# A nanobody against an RNase H type-1 domain

Greasy and charged side chains lie close together at this site, so a binder has to cover nonpolar surface without stranding the charges beside it. The target is an RNase H type-1 domain-containing protein from the candidate division Zixibacteria, and the binder is a nanobody. All structures and binding effects here are model predictions, and experiments might show otherwise.

Target sequence: MECFFTSFIREKVSEDGKNALISFTIPDHGIVFRASFKGTVKEVEYAALLALLEFVELNPQLFKNKTLEIYSDSFTLVNQVNRRMYCSKDLEPFRNMALLMQKKIPYSLNLIPVTDNPAMQAIGIANA

Starting nanobody: QVQLQESGGGLVQAGGSLRLSCAASGRTDNISSMGWFRQAPGTEREFVAAILWLVGIAYYADSVKGRFTISIDKAKNTVYLQMNSLKPEDTAVYYCAARSFDSNGRLYEYWGQGTQVTVSS

Backbone model:
Amino acid sequence: MECFFTSFIREKVSEDGKNALISFTIPDHGIVFRASFKGTVKEVEYAALLALLEFVELNPQLFKNKTLEIYSDSFTLVNQVNRRMYCSKDLEPFRNMALLMQKKIPYSLNLIPVTDNPAMQAIGIANA
Amino acid sequence: QVQLQESGGGLVQAGGSLRLSCAASGRTDNISSMGWFRQAPGTEREFVAAILWLVGIAYYADSVKGRFTISIDKAKNTVYLQMNSLKPEDTAVYYCAARSFDSNGRLYEYWGQGTQVTVSS
């Protein structure tokens, strides 16, 4: 089952404090998810992945006995999770969480160009 | 090894607001998410809201979206549920729940004892 996620850093905003949007899509189920996220630029990409994985855990009826093919447009994130790149100490908790969840949710993580990522279209829509 | 203590329930008029709190203690470093569920008499327990512990991303049931807000205070190991524009249909026992990464996966395994919320018309 194909799953896609991405993130978008918003311009410096006023008192609402929002720094980024995250999104994921699961086309086979017609699922589109969007949320605001406050964190560092590094953290926002991992927040999108972790949000997708939590959604899977909250909806076991949709994903029972399925392996997920997860796609990201972040070269760094994909290679850190796949253990092909060094992960800094400030990101290790996020990367380690994604790996821990992989023990419970069978998924692969794959790189795609941002122009091919349907989750990017979801970011252009209203807030979640 | 996680203990949950709820507070903040009570009686409120329709259109009113309440804020529920749930403090977690014990092995809280292993919590993956926390949430709120509710059960009215004669119904099954239903999902209300959940929040990812590490990143703070929130999820809501459609029936409460736009009216309820879940949030966390990591320093206090506490999750909150702000309930606005309450309706009589929101009357239920509200349960705090937590899921850990060392559980059998996809189940909330730690539960509070529940707090009654009653919304009068």
């Amino acid at each position: 089952m194909e799953c896609f996620f991405t993130s978008f850093i918003r311009e410096k905003v006023s008192e609402d404090g929002k720094n980024a949007l995250i999104s994921f899509t699961i086309p086979d189920h017609g699922i589109v998810f969007r949320a605001s996220f406050k964190g560092t630029v590094k953290e926002v990409e991992y927040a999108a992945l972790l949000a997708l994985l939590e959604f899977v855990e909250l909806n076991p009826q949709l994903f029972k006995n399925k392996t997920l093919e997860i796609y990201s447009d972040s070269f760094t994130l994909v290679n850190q999770v796949n253990r092909r790149m060094y992960c800094s100490k400030d990101l290790e908790p996020f990367r380690n969480m994604a790996l821990l969840m992989q023990k419970k949710i069978p998924y692969s993580l794959n790189l795609i160009p941002v122009t091919d990522n349907p989750a990017m279209q979801a970011i252009g829509i209203a807030n979640a | 090894q996680v203990q949950l203590q709820e507070s903040g329930g009570g009686l409120v008029q329709a259109g009113g607001s309440l804020r529920l709190s749930c403090a977690a203690s014990g092995r809280t470093d292993n919590i993956s998410s926390m949430g709120w569920f509710r059960q009215a008499p004669g119904t099954e327990r239903e999902f209300v809201a959940a929040i990812l512990w590490l990143v703070g991303i929130a999820y809501y049931a459609d029936s409460v979206k736009g009216r309820f807000t879940i949030s966390i205070d990591k320093a206090k190991n506490t999750v909150y549920l702000q309930m606005n524009s309450l309706k009589p249909e929101d009357t239920a026992v509200y349960y705090c729940a937590a899921r850990s990464f060392d559980s059998n996966g996809r189940l909330y395994e730690y539960w509070g004892q529940g707090t009654q919320v009653t919304v009068s018309s």

Numbering is sequential along each chain and follows no antibody scheme. Every substitution is in the binder, and each candidate is built on and compared with the running best.

## 1. S32Y/N104K

Here S32Y/N104K is examined, replacing Ser32 in CDR1 and Asn104 in CDR3, neither of which steadily touches the target. Predicted binding is enhanced, and both substitutions carry forward. Tyr32 packs on target Met97, while Lys104 finds no steady partner, and binder Ser33 loses its hydrogen bond to target Glu54. The ring plausibly covers nonpolar surface that serine cannot reach, though neither change is tested alone.

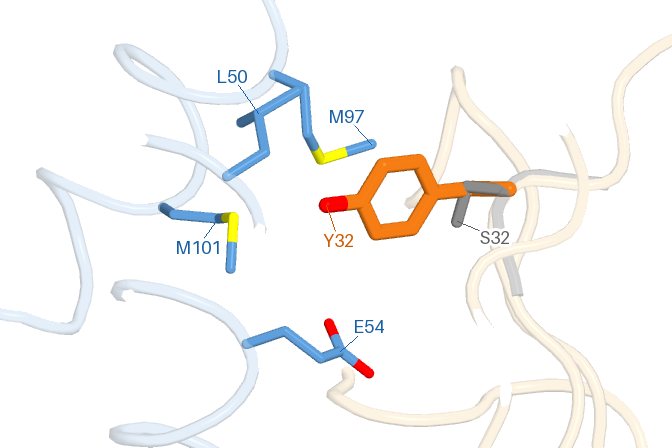
S32Y near target Met97 and Met101, with the old side chain gray, the new one orange and target residues blue. Only one of the repeated predictions is pictured each time, with dashes for its possible hydrogen bonds; the text follows the consensus of the predictions, so the two can differ.

## 2. I57Y/F101V

Ile57 in CDR2 lies on the target's strand residues Ile22, Phe33, Ala35 and Phe37, and Phe101 in CDR3 on its helical Pro93 and Met97. I57Y/F101V makes for a worse predicted binder. No reliable pose emerges, so crowding of the strands by tyrosine is only a guess.

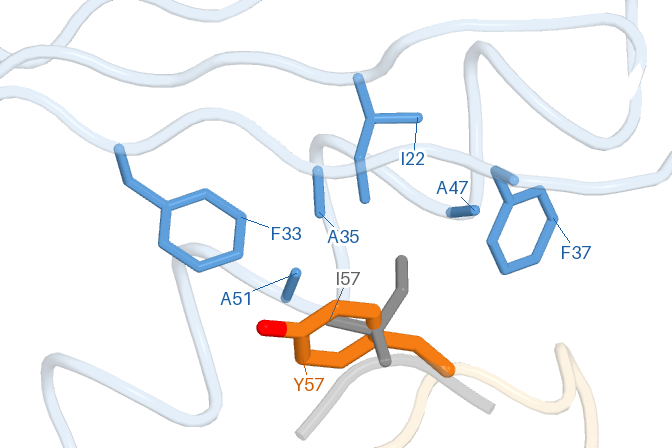
I57Y among target Ile22, Phe33, Ala35 and Phe37.

## 3. L52H/F101W

Leu52 in CDR2 rests against target Ala51 and Glu54, and Phe101 against target Pro93 and Met97. As a result of L52H/F101W, modelled affinity decreases sharply. The binder cannot be placed with confidence. Either histidine's polarity or tryptophan's bulk could be responsible.

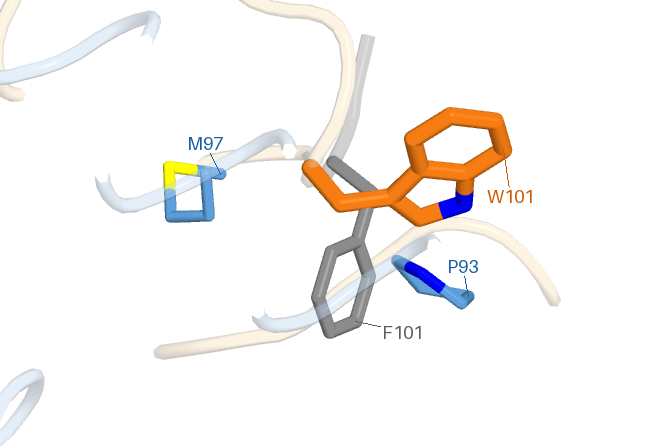
F101W beside target Pro93 and Met97.

## 4. R99K/F101T

In CDR3, Arg99 forms a salt bridge with target Glu57, and Phe101 covers target Pro93 and Met97. Under R99K/F101T, predicted affinity goes up greatly, and this candidate becomes the running best.

Lys99 bridges both target Glu54 and Glu57, and Thr101 packs on target Met97 and Leu100. Binder Tyr32 gains hydrogen bonds to target Glu57 and Lys104, plus packing on target Met101. A compact charge between the carboxylates and a smaller residue at 101 may let the loops settle together, but their shares cannot be separated.

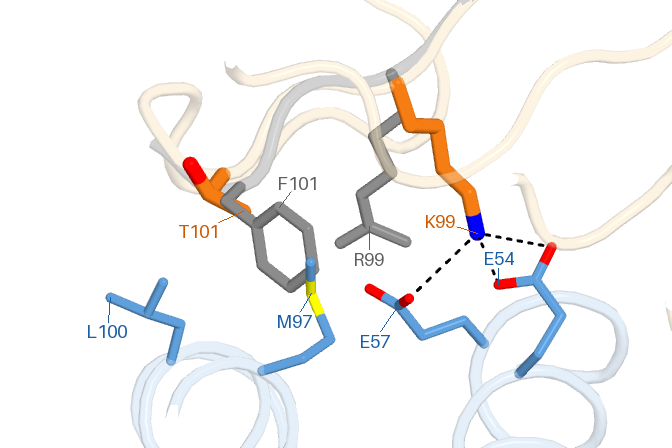
R99K/F101T with target Glu54, Glu57, Met97 and Leu100.

## 5. R106V

Here R106V is examined, at a CDR3 arginine with no steady target contact in the running best. Predicted binding is greatly diminished. Val106 touches target Glu57, but binder Tyr32 loses both hydrogen bonds, and the backbone of binder Ser100 lets go of target Lys104. Arginine may support the loop's shape or complement the nearby acids.

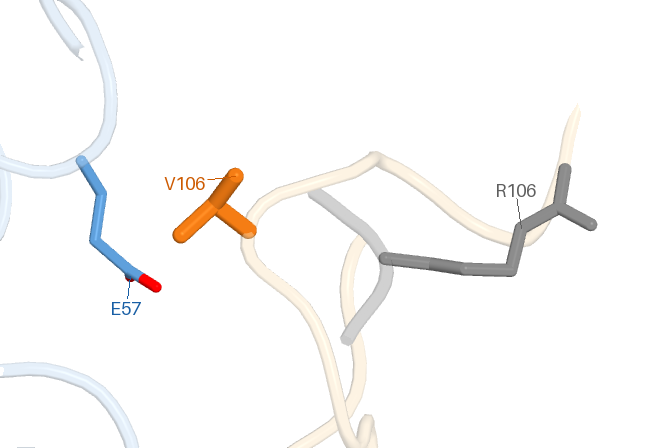
R106V next to target Glu57.

## 6. S33Y/L54P

Ser33 in CDR1 is again hydrogen-bonded to target Glu54 in the running best, and Leu54 in CDR2 packs on target Pro93 and Phe94. S33Y/L54P makes for a far worse predicted binder. Its pose is uncertain. Tyrosine may not fit the serine's space, and proline may distort CDR2.

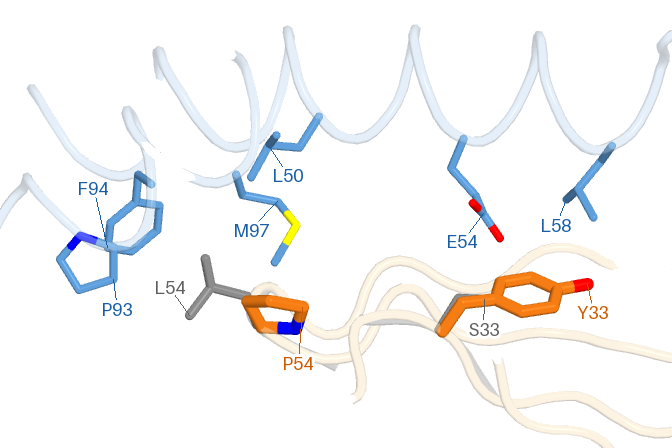
S33Y/L54P near target Glu54, Pro93 and Phe94.

## 7. V55I

Val55 in CDR2 sits among target Phe37, Ala47 and Phe94. As a result of V55I, computed affinity decreases steeply. Ile55 keeps the same partners, yet binder Ile57 slips off target Ala51 and binder Tyr32 loses its hydrogen bonds. One extra carbon in a filled pocket may be enough to shift the whole binder.

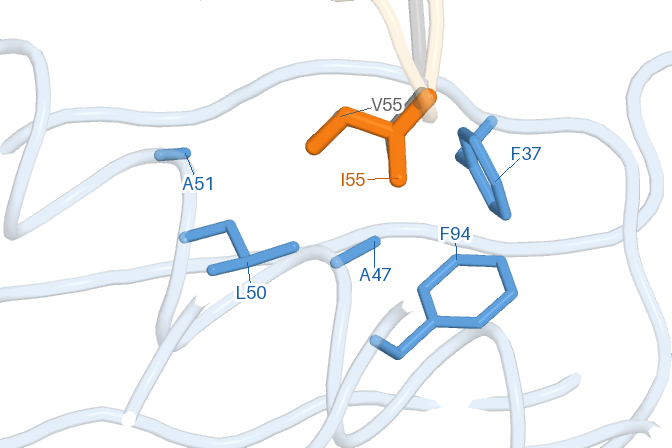
V55I among target Phe37, Ala47 and Phe94.

## 8. Y32P/I57K

Tyr32 hydrogen-bonds to target Glu57 and Lys104 and packs on both target methionines, Met97 and Met101, while Ile57 covers target Phe33, Ala35 and Ala51. Under Y32P/I57K, expected affinity goes far down. The model finds no convincing arrangement. Proline lacks the ring and hydroxyl, and lysine brings charge to a nonpolar patch, so both are plausible causes.

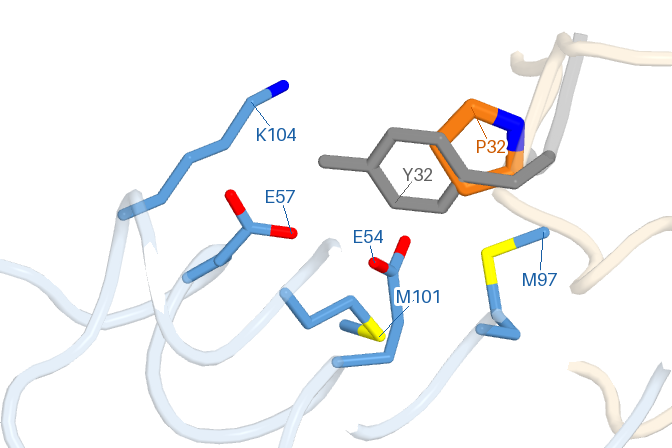
Y32P near target Glu57, Met97, Met101 and Lys104.

## 9. S33T/L107K

Here S33T/L107K is examined. Ser33 bonds to target Glu54, while Leu107 in CDR3 has no steady partner. Modelled binding is strongly diminished. Thr33 retains the bond and adds packing on the same glutamate, and Lys107 makes no lasting contact. These contacts do not explain the loss.

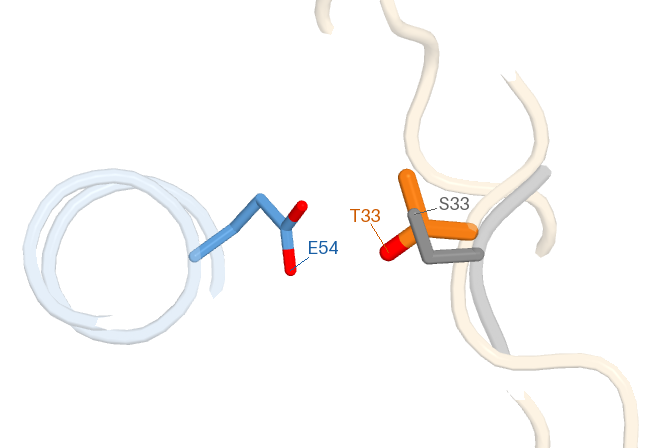
S33T beside target Glu54.

## 10. Y59D/L107Q

Tyr59 in CDR2 packs on target Phe33, Ala51, Glu54, Phe55 and Leu58 and hydrogen-bonds to the backbone of that alanine, whereas Leu107 has no steady contact. Y59D/L107Q makes for a much worse predicted binder. No dependable pose results. Aspartate is the likelier cause, since it removes a broad ring and puts negative charge near target Glu54.

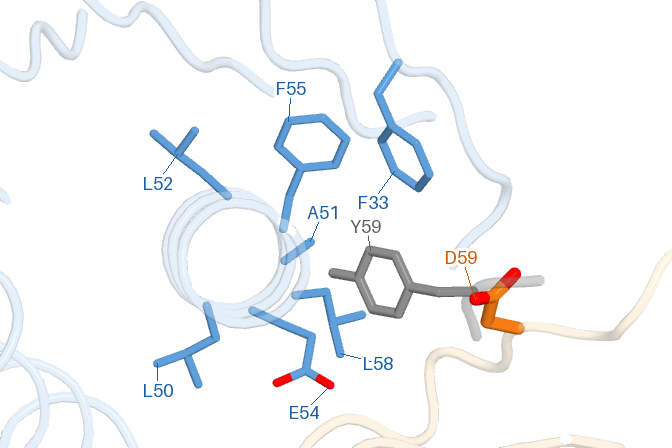
Y59D among target Phe33, Ala51, Glu54, Phe55 and Leu58.

## 11. S33T

This candidate changes only Ser33, the hydrogen-bond partner of target Glu54. As a result of S33T, predicted affinity decreases sharply. Thr33 again bonds to and packs on the glutamate, and binder Leu52 gains contact with target Ala51. The added methyl is therefore costly by itself and could account for candidate 9. Crowding is possible, though the contacts show no clear cause.

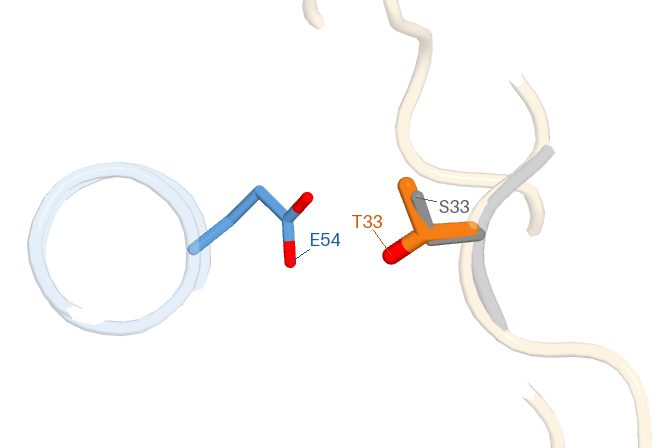
S33T alone, next to target Glu54.

## 12. L52R/K99N

Leu52 packs on target Leu50 and Glu54, and Lys99 pairs with target Glu54 and Glu57. Under L52R/K99N, computed affinity goes down heavily. The complex has no trustworthy pose. Asparagine cannot form the salt bridges, and arginine is probably too long and polar for the leucine's place.

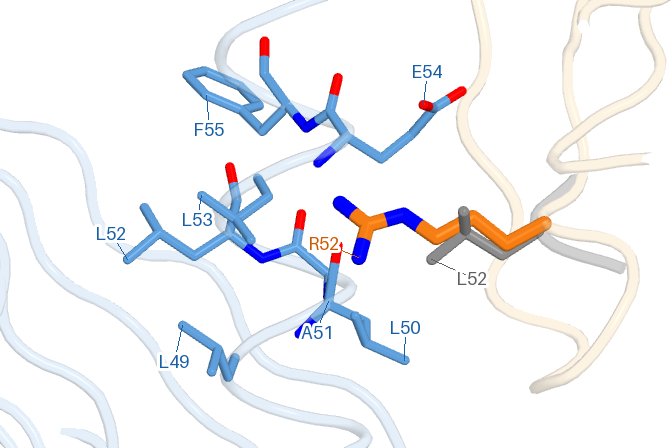
L52R against target Leu50, Ala51 and Glu54.

## 13. S33T/V55L

Here S33T/V55L is examined, altering the serine bonded to target Glu54 and the valine among target Phe37, Ala47 and Phe94. Predicted binding is greatly diminished. Thr33 now only packs on the glutamate, Leu55 additionally reaches target Leu50, and binder Tyr32 loses its hydrogen bonds. This echoes the shift seen with V55I, but S33T is costly enough to obscure leucine's effect.

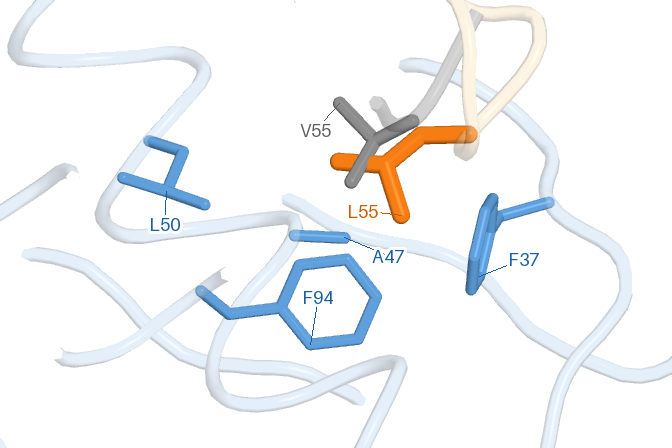
V55L among target Phe37, Ala47, Leu50 and Phe94.

## 14. T101M

Thr101 packs on target Met97 and Leu100. T101M makes for a far worse modelled binder. Met101 keeps only the contact with target Met97, and the hydrogen bonds from binder Tyr32 and the Ser100 backbone disappear. The longer side chain may hold CDR3 off the helix, consistent with the earlier gain when phenylalanine was replaced.

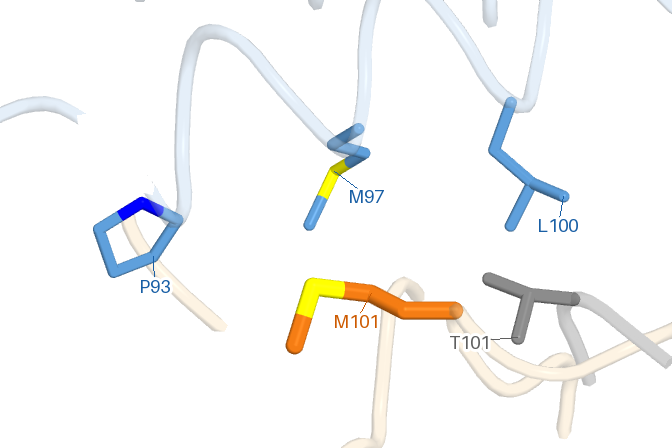
T101M near target Pro93, Met97 and Leu100.

## 15. S33I/L52F

Ser33 bonds to target Glu54, and Leu52 packs on that glutamate and target Leu50. As a result of S33I/L52F, expected affinity decreases greatly. The binder's placement is unresolved. Both substitutions add bulk against the same helix, and isoleucine also removes the hydroxyl, so either could disrupt the fit.

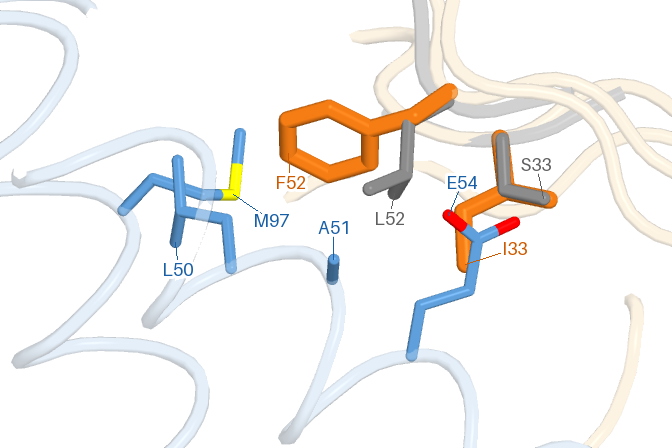
S33I/L52F near target Leu50, Ala51 and Glu54.

## 16. W53L

Trp53 in CDR2 makes no steady target contact. Under W53L, predicted affinity goes up, and the substitution joins the running best. Leu53 has no steady partner either, though binder Arg106 gains packing on Ile105 in a target loop. The benefit is presumably indirect, perhaps through how the binder's loops sit together.

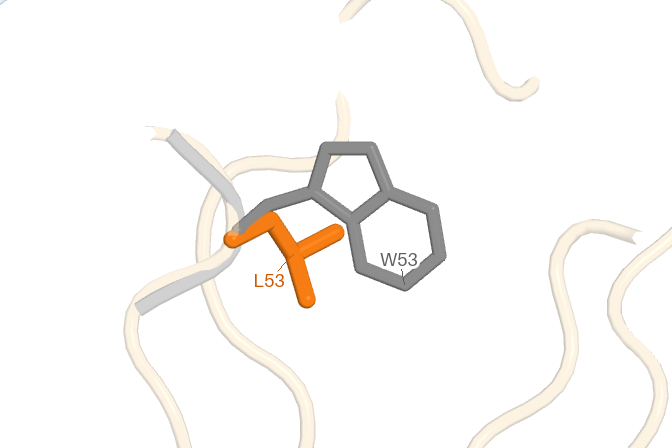
W53L, with no target residue close enough to draw.

## 17. Y32A/A58D

Here Y32A/A58D is examined. Tyr32 engages target Glu57, Met97, Met101 and Lys104, while Ala58 in CDR2 only grazes target Phe33. Computed binding is strongly diminished. Ala32 merely brushes target Met97, Asp58 has no steady contact, and binder Thr101 leaves target Leu100. Losing the tyrosine is the likelier cause, although the aspartate may contribute.

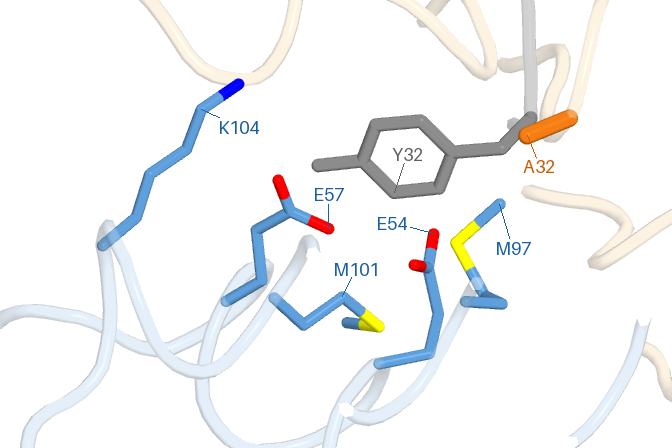
Y32A near target Glu57, Met97, Met101 and Lys104.

## 18. S100N/G105M

Ser100 and Gly105 in CDR3 both hydrogen-bond to target Lys104 through their backbones. S100N/G105M makes for an essentially unchanged predicted binder, and the running best stays. Asn100 and Met105 keep both bonds, probably because main-chain contacts depend little on these side chains.

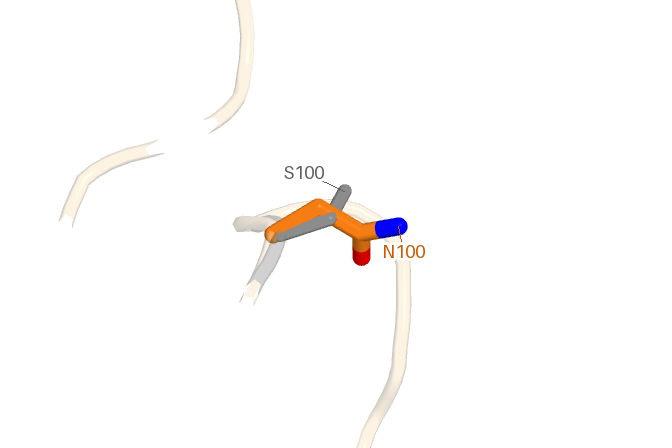
S100N, with no target residue near enough to show.

## The resulting design

The best design overall is candidate 16, carrying S32Y/W53L/R99K/F101T/N104K. It is predicted to bind far better than the start, with a confidently modelled interface.

Final nanobody: QVQLQESGGGLVQAGGSLRLSCAASGRTDNIYSMGWFRQAPGTEREFVAAILLLVGIAYYADSVKGRFTISIDKAKNTVYLQMNSLKPEDTAVYYCAAKSTDSKGRLYEYWGQGTQVTVSS

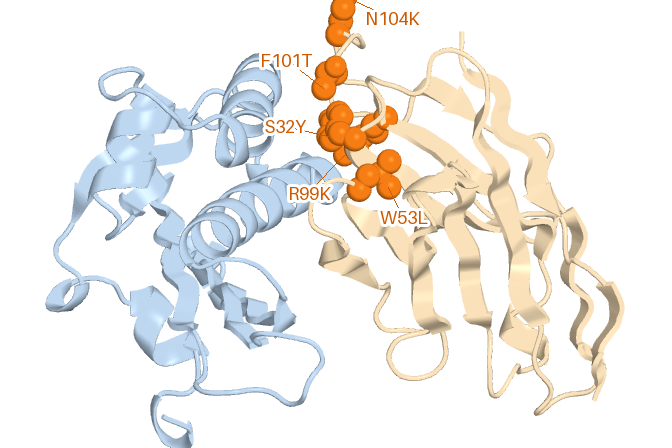
The final complex, with the target pale blue, the binder pale orange and side chains that differ from the start as orange spheres.

## What the predictions favor

On the target's nonpolar face, the predictions favor closely fitted CDR2 side chains: leucines at 52 and 54, valine at 55 and isoleucine at 57. Binder Tyr59 adds a broad ring and a hydrogen bond to the backbone of target Ala51.

At target Glu54 and Glu57, they favor lysine at binder position 99, a small serine at 33, and tyrosine at 32, which also spans the target's methionines and reaches its Lys104. In CDR3, they favor a compact threonine at 101, arginine at 106 and backbone bonds to that same target lysine. Away from direct contact, leucine is preferred to tryptophan at binder position 53.

The clearest things to avoid are added bulk at binder positions 33, 55 and 101 and replacing Arg106 with valine, each costly alone. Paired substitutions also argue, less directly, against removing either tyrosine or placing charge in the nonpolar CDR2 contacts. An extra local contact is no predicted advantage when it costs the surrounding hydrogen bonds.